Biochemist: The target is a bacterial PaaI family thioesterase.

Target sequence: MPHSADDTRTRRYGWRDPRPGAAAAQRMSGLDYMTAMMKGEIAAGPIMDTLAFRLAAVGDGFAAFECEPKEFAYNALGSVHGGLPATLIDSAASCAVHTKLPAGTGYTTVNLAVDMIKPITEAAGTLRCEGRVVRAGNRIAVADAELKGADGTLYARGSATCLILPPPKRPG

Starting minibinder: MKVERDGNTLTVTFEDGPVKDAFQEQSARQQGLLAVHQQIRLMFNEDVENFDIDIEAYLDEKTGIFTLIAKIKK

Predicted starting complex, target first:
Amino acid sequence: MPHSADDTRTRRYGWRDPRPGAAAAQRMSGLDYMTAMMKGEIAAGPIMDTLAFRLAAVGDGFAAFECEPKEFAYNALGSVHGGLPATLIDSAASCAVHTKLPAGTGYTTVNLAVDMIKPITEAAGTLRCEGRVVRAGNRIAVADAELKGADGTLYARGSATCLILPPPKRPG
Amino acid sequence: MKVERDGNTLTVTFEDGPVKDAFQEQSARQQGLLAVHQQIRLMFNEDVENFDIDIEAYLDEKTGIFTLIAKIKK
Repeated sequence: MPHSADDTRTRRYGWRDPRPGAAAAQRMSGLDYMTAMMKGEIAAGPIMDTLAFRLAAVGDGFAAFECEPKEFAYNALGSVHGGLPATLIDSAASCAVHTKLPAGTGYTTVNLAVDMIKPITEAAGTLRCEGRVVRAGNRIAVADAELKGADGTLYARGSATCLILPPPKRPG
Repeated sequence: MKVERDGNTLTVTFEDGPVKDAFQEQSARQQGLLAVHQQIRLMFNEDVENFDIDIEAYLDEKTGIFTLIAKIKK
């Protein structure tokens, strides 16, 4: 443990090797992959450990993440940095798209739009970000997400546009 | 990474070294899709969702060379 002063805050965390999960994604449907991740059978993406959020629910075209915001995610002005809600919205919207994809089909978010509605502090308690696919084409998908507190307060909302790529051909 | 354009066809080739495992393959696929998105923005100054796009990927298993080909239509 590093030495700290009286006004210093510390946090210990770790993350798991993401490589086995990338291999599993090649062989599993997106819904099965995300379900296995929620059960802890496949490692969470390291960003979930870094920002302390978790996969709470998955379904066909749906994903939800939860987070209890803490001081370590604050900006310099005393509230949660906008990067946290943006990451939650990205994750929920993009993973909702992933649940629609067959085994071996990849995707990536190429545009993320986020509206910050209300400032967030630790007082917000548990936040839930629910993502839902709104359009699913062959190579392009769009999903929306909303970040709410337990009392229904809306803190942020947004959308992600994803490009979709089938498994590579291997002419060899 | 090299990106080449021939009309409305983009070819993205990963020349920096062979793709050796599933993690590197996933990374190459994501980088390629971002490159295609950036090129569409440069070519047309429009959002990608306004286009009809066909994208295919190729992996030469002997060399590990990974290629993405995107064909863009309106």

The structures and binding outcomes here are all computational predictions, not assay results.

Does the binder mutation L59→F weaken the predicted interaction?

Structural biologist: No, it is essentially unaffected. This strand residue keeps its backbone hydrogen bond with target K169, which needs no particular side chain. The ring adds contact with target P168 and R170, to no apparent benefit, so leucine stays.

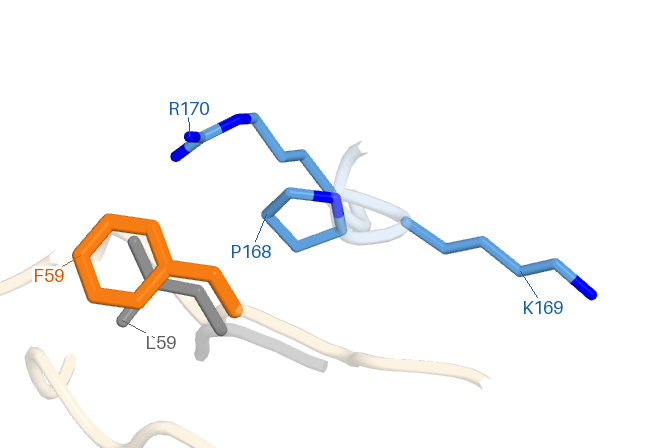
L59→F beside target P168, K169 and R170, with the old side chain gray, the new one orange and target residues blue. Dashes in these pictures mark polar contacts in a single prediction; only those that persist from model to model count as bonds in the text.

Biochemist: Is predicted binding lower or higher after I55→M, in the same strand?

Structural biologist: Higher, and this mutant becomes the parent sequence. Both residues lie against target R139 and hydrogen-bond to it through their backbone, while methionine loses isoleucine's contact with target L165. A flexible nonpolar chain may fit better along the arginine, though the contacts alone don't explain the gain.

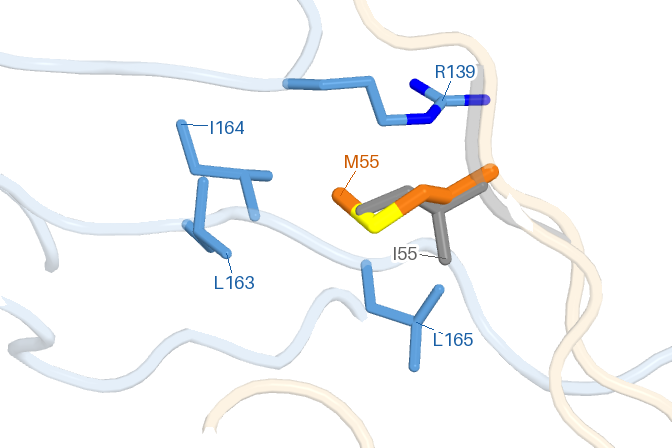
I55→M with target R139, L163, I164 and L165.

Biochemist: Is R29→Q, in the binder's helix, predicted to be beneficial, detrimental or neutral?

Structural biologist: Beneficial, so it joins M55 in the parent sequence. Glutamine preserves arginine's hydrogen bond to the backbone of target G104 and its contact with L165, and also touches G106. Perhaps a shorter, uncharged donor sits more comfortably against this largely nonpolar patch.

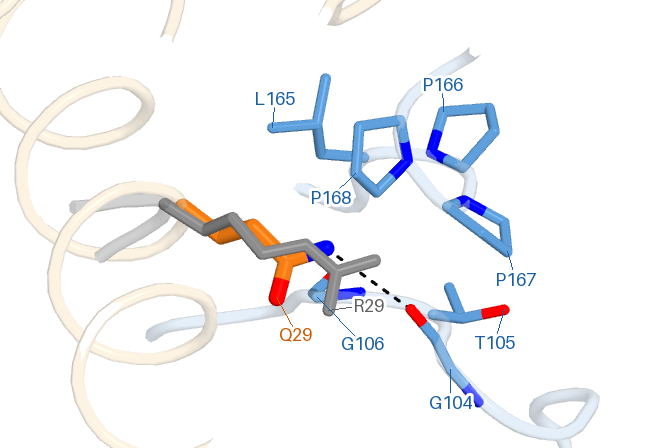
R29→Q with target G104 to G106 and L165 to P168.

Biochemist: Does Q38→E weaken the modelled interaction?

Structural biologist: No, it stays about the same. Neither residue at this helix position makes lasting contact with the target, so the new negative charge has no evident partner there. We keep glutamine.

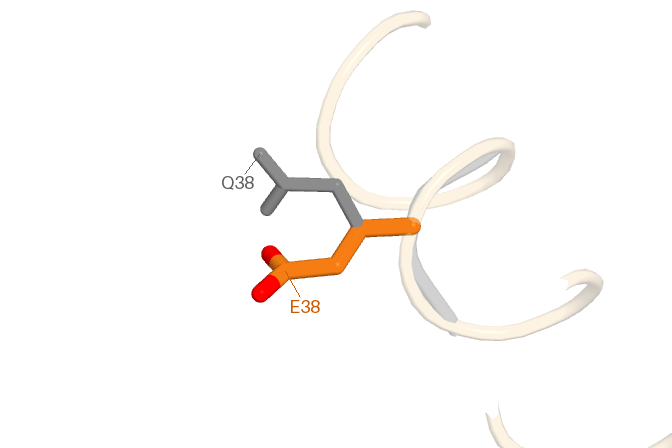
Q38→E, with no target residue close enough to draw.

Biochemist: Is binding expected to be lower or higher after N50→S?

Structural biologist: Neither; essentially the same. This exchanges small polar residues in a binder loop, and neither engages the target consistently. The parent sequence is unchanged.

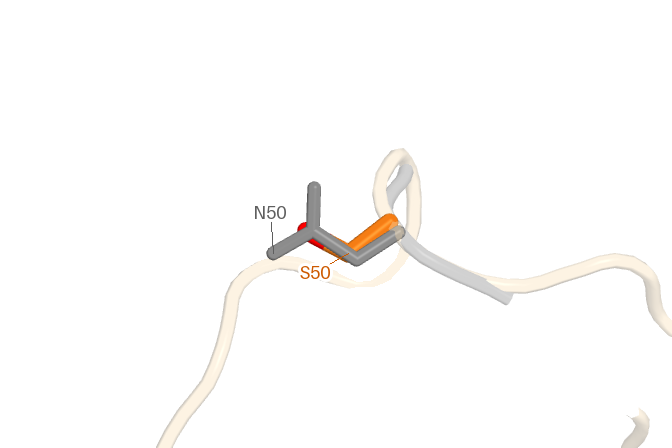
N50→S, with no target residue near enough to show.

Biochemist: Which label does the prediction give D54→Y: beneficial, detrimental or neutral?

Structural biologist: Neutral, and aspartate stays. It forms a salt bridge from the binder's strand to target R139, whereas tyrosine finds no steady partner. That bridge therefore seems dispensable, as ion pairs competing with water often are.

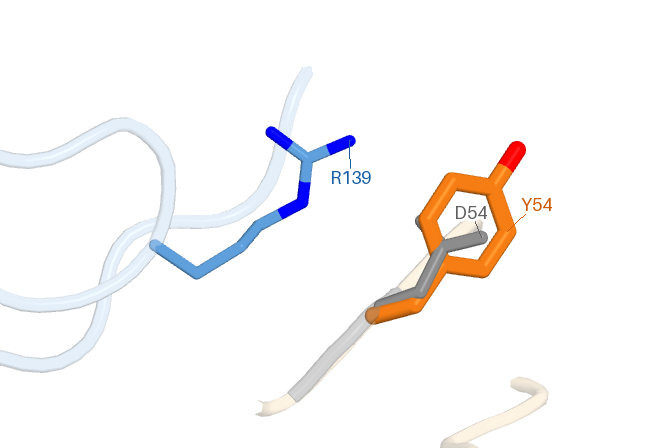
D54→Y beside target R139.

Biochemist: Does E56→Q, further along that strand, weaken the computed interaction?

Structural biologist: No, it is largely unaffected, and we retain glutamate. Salt bridges to target R139 and K169 give way to a hydrogen bond with the backbone of P167 and contact with K169. The new interactions may compensate, or the charge may matter little.

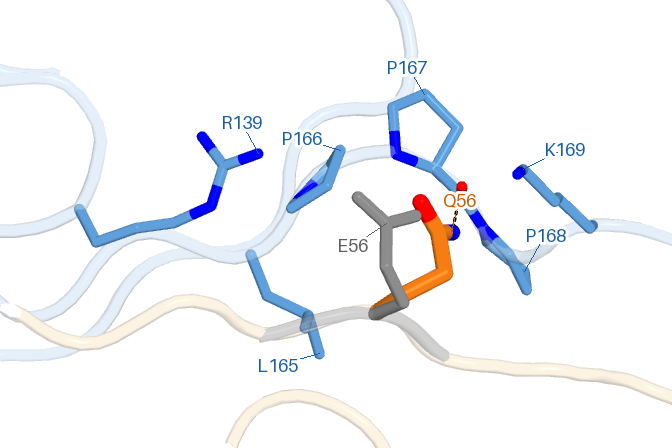
E56→Q with target R139 and L165 to K169.

Biochemist: Is predicted binding lower or higher with Q30→T?

Structural biologist: Neither, so the mutation is left out. Glutamine and threonine both rest against target T108 from the binder's helix, suggesting that either polar side chain can supply this contact.

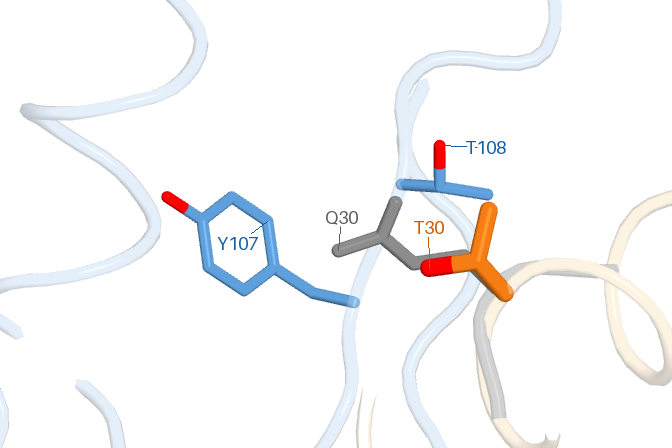
Q30→T beside target Y107 and T108.

Biochemist: How would you label D16→S from the prediction?

Structural biologist: Beneficial, and it enters the parent sequence. Neither residue at this strand position has a steady target contact. Elsewhere, binder M55 gains contact with target L165, while binder E25, Q29 and L33 lose touch with target P168, G106 and I164, respectively. The effect is presumably indirect, and these shifts don't establish its cause.

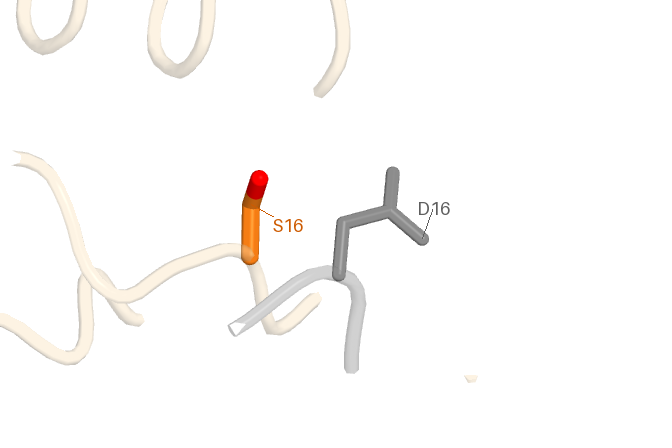
D16→S, with the old binder laid onto the new pose and no target residue close enough to draw.

Biochemist: Does L68→A weaken the predicted interaction?

Structural biologist: No, it is essentially unchanged, and leucine remains. Alanine still reaches target L165 from this binder strand. Binder Q29 and L33 also pick up contacts nearby, so small adjustments may make up for the lost bulk.

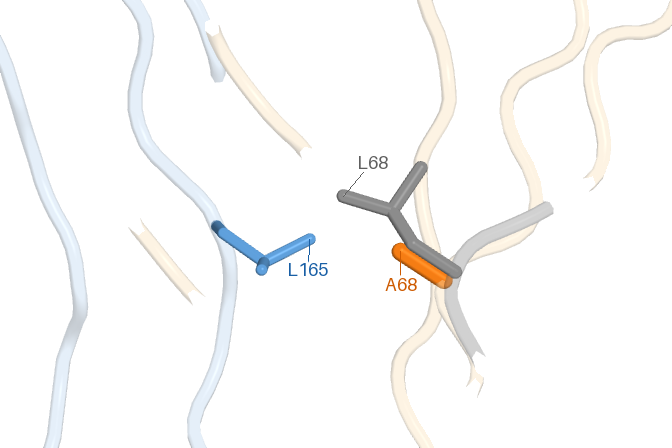
L68→A beside target L165.

Biochemist: Is modelled binding lower or higher after M55→S?

Structural biologist: Much lower, so methionine stays. It lies against target R139 and L165, whereas serine hydrogen-bonds to R139 but no longer covers either residue. Since isoleucine also offers nonpolar bulk here, I infer that burying surface matters more than adding a hydrogen bond, with methionine the best fit of those tried.

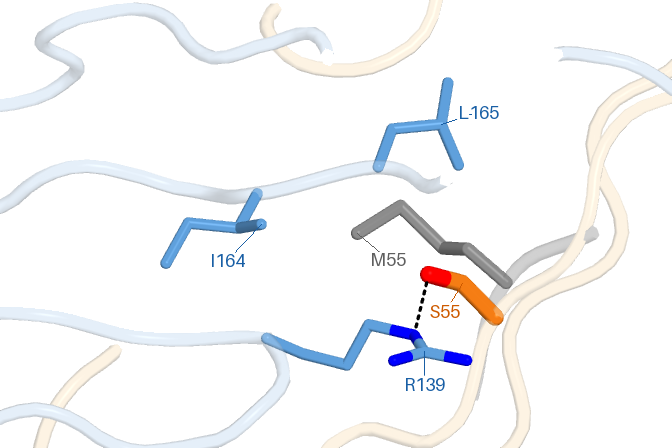
M55→S with target R139, I164 and L165.

Biochemist: What is the predicted label for E61→G?

Structural biologist: Strongly detrimental, and we keep glutamate. It lies along target R170 from a binder loop, and glycine has no side chain to hold that contact. Glycine may also loosen the loop, which follows the strand that pairs with target K169.

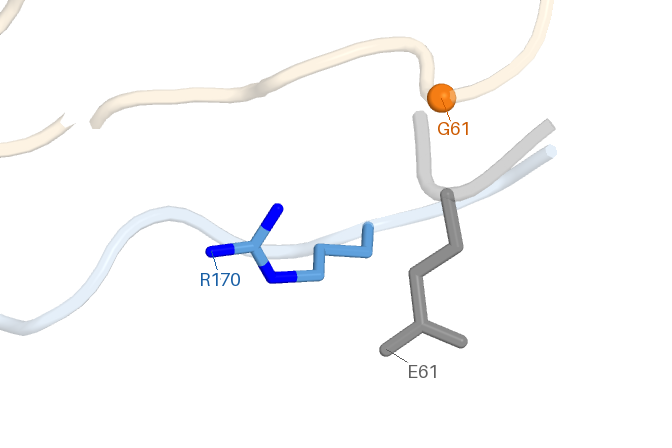
E61→G beside target R170.

Biochemist: Does L33→Q weaken the computed interaction?

Structural biologist: Yes, severely, and leucine is retained. It extends from the helix into a patch formed by target Y107, T108, L163 and L165. With glutamine, the binder has no reliably predicted placement, so I can't describe new contacts. Burying a polar amide in that mostly hydrophobic site is probably costly.

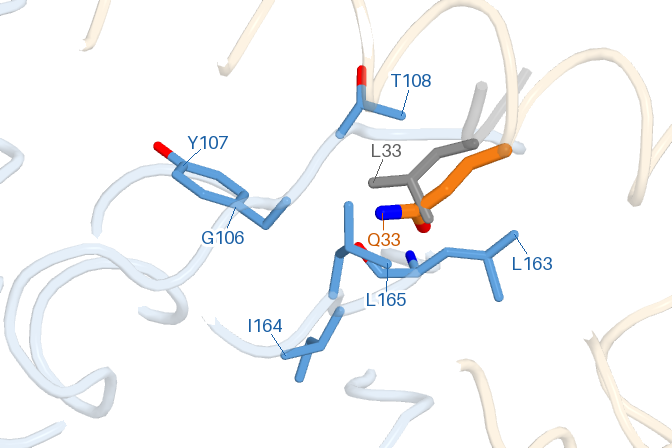
L33→Q laid onto the parent sequence's pose, with target G106 to T108 and L163 to L165.

Biochemist: Is binding predicted to be lower or higher after I53→V?

Structural biologist: Lower, so isoleucine stays. Both strand residues touch target I140, but valine is a carbon shorter and may fill the space less completely. Binder M55 also loses contact with target L165, so the effect could extend along the strand.

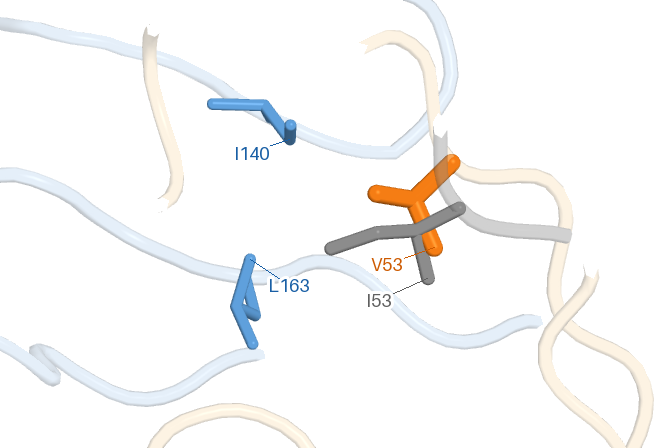
I53→V with target I140 and L163.

Biochemist: Is E61→D beneficial, detrimental or neutral in the prediction?

Structural biologist: Detrimental, though less so than glycine, and it is not adopted. Aspartate keeps the contact with target R170 and even forms a salt bridge, while binder M55 loses target L165. Taken with glycine, this suggests that glutamate's length matters and charge alone is insufficient.

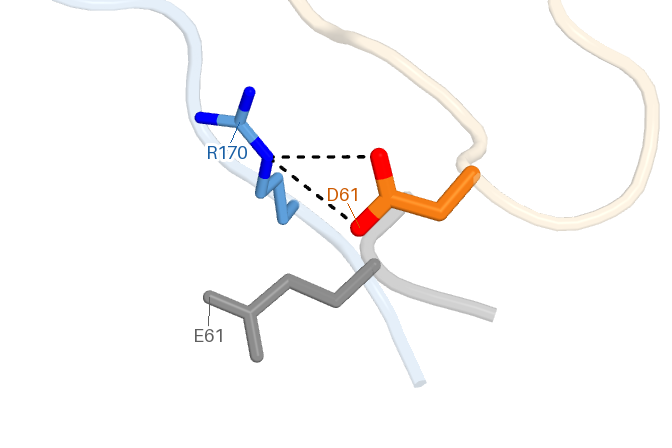
E61→D beside target R170.

Biochemist: Which design comes out best overall?

Structural biologist: The one carrying I55→M, R29→Q and D16→S. Its predicted binding is far better than the starting design's, and its interface is modelled with confidence.

Final sequence: MKVERDGNTLTVTFESGPVKDAFQEQSAQQQGLLAVHQQIRLMFNEDVENFDIDMEAYLDEKTGIFTLIAKIKK

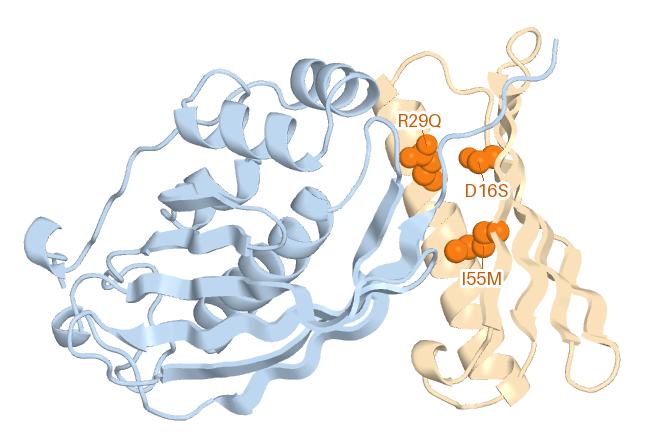
The final complex, with the target pale blue, the binder pale orange and side chains that differ from the start as orange spheres.

Biochemist: What does this target want from a binder?

Structural biologist: The predictions favor nonpolar side chains over the target's strands: binder L33 against Y107, T108, L163 and L165, binder I53 against I140, and binder M55 against R139 and L165. Around these, they prefer glutamine to arginine at binder position 29, full-length glutamate at 61 beside target R170, and serine at 16, away from the interface.

The model also has binder F23 against the target helix at P18, R19 and A22, and the backbone of binder A57 and L59 paired with target K169, although no mutant tests losing these. Binder positions 30, 38, 50, 54, 56, 59 and 68 tolerate the substitutions tried. The changes predicted to hurt, and so worth avoiding, are a polar residue at 33, a small polar one at 55, and shorter side chains at 53 or 61, even when they bring a new hydrogen bond or salt bridge.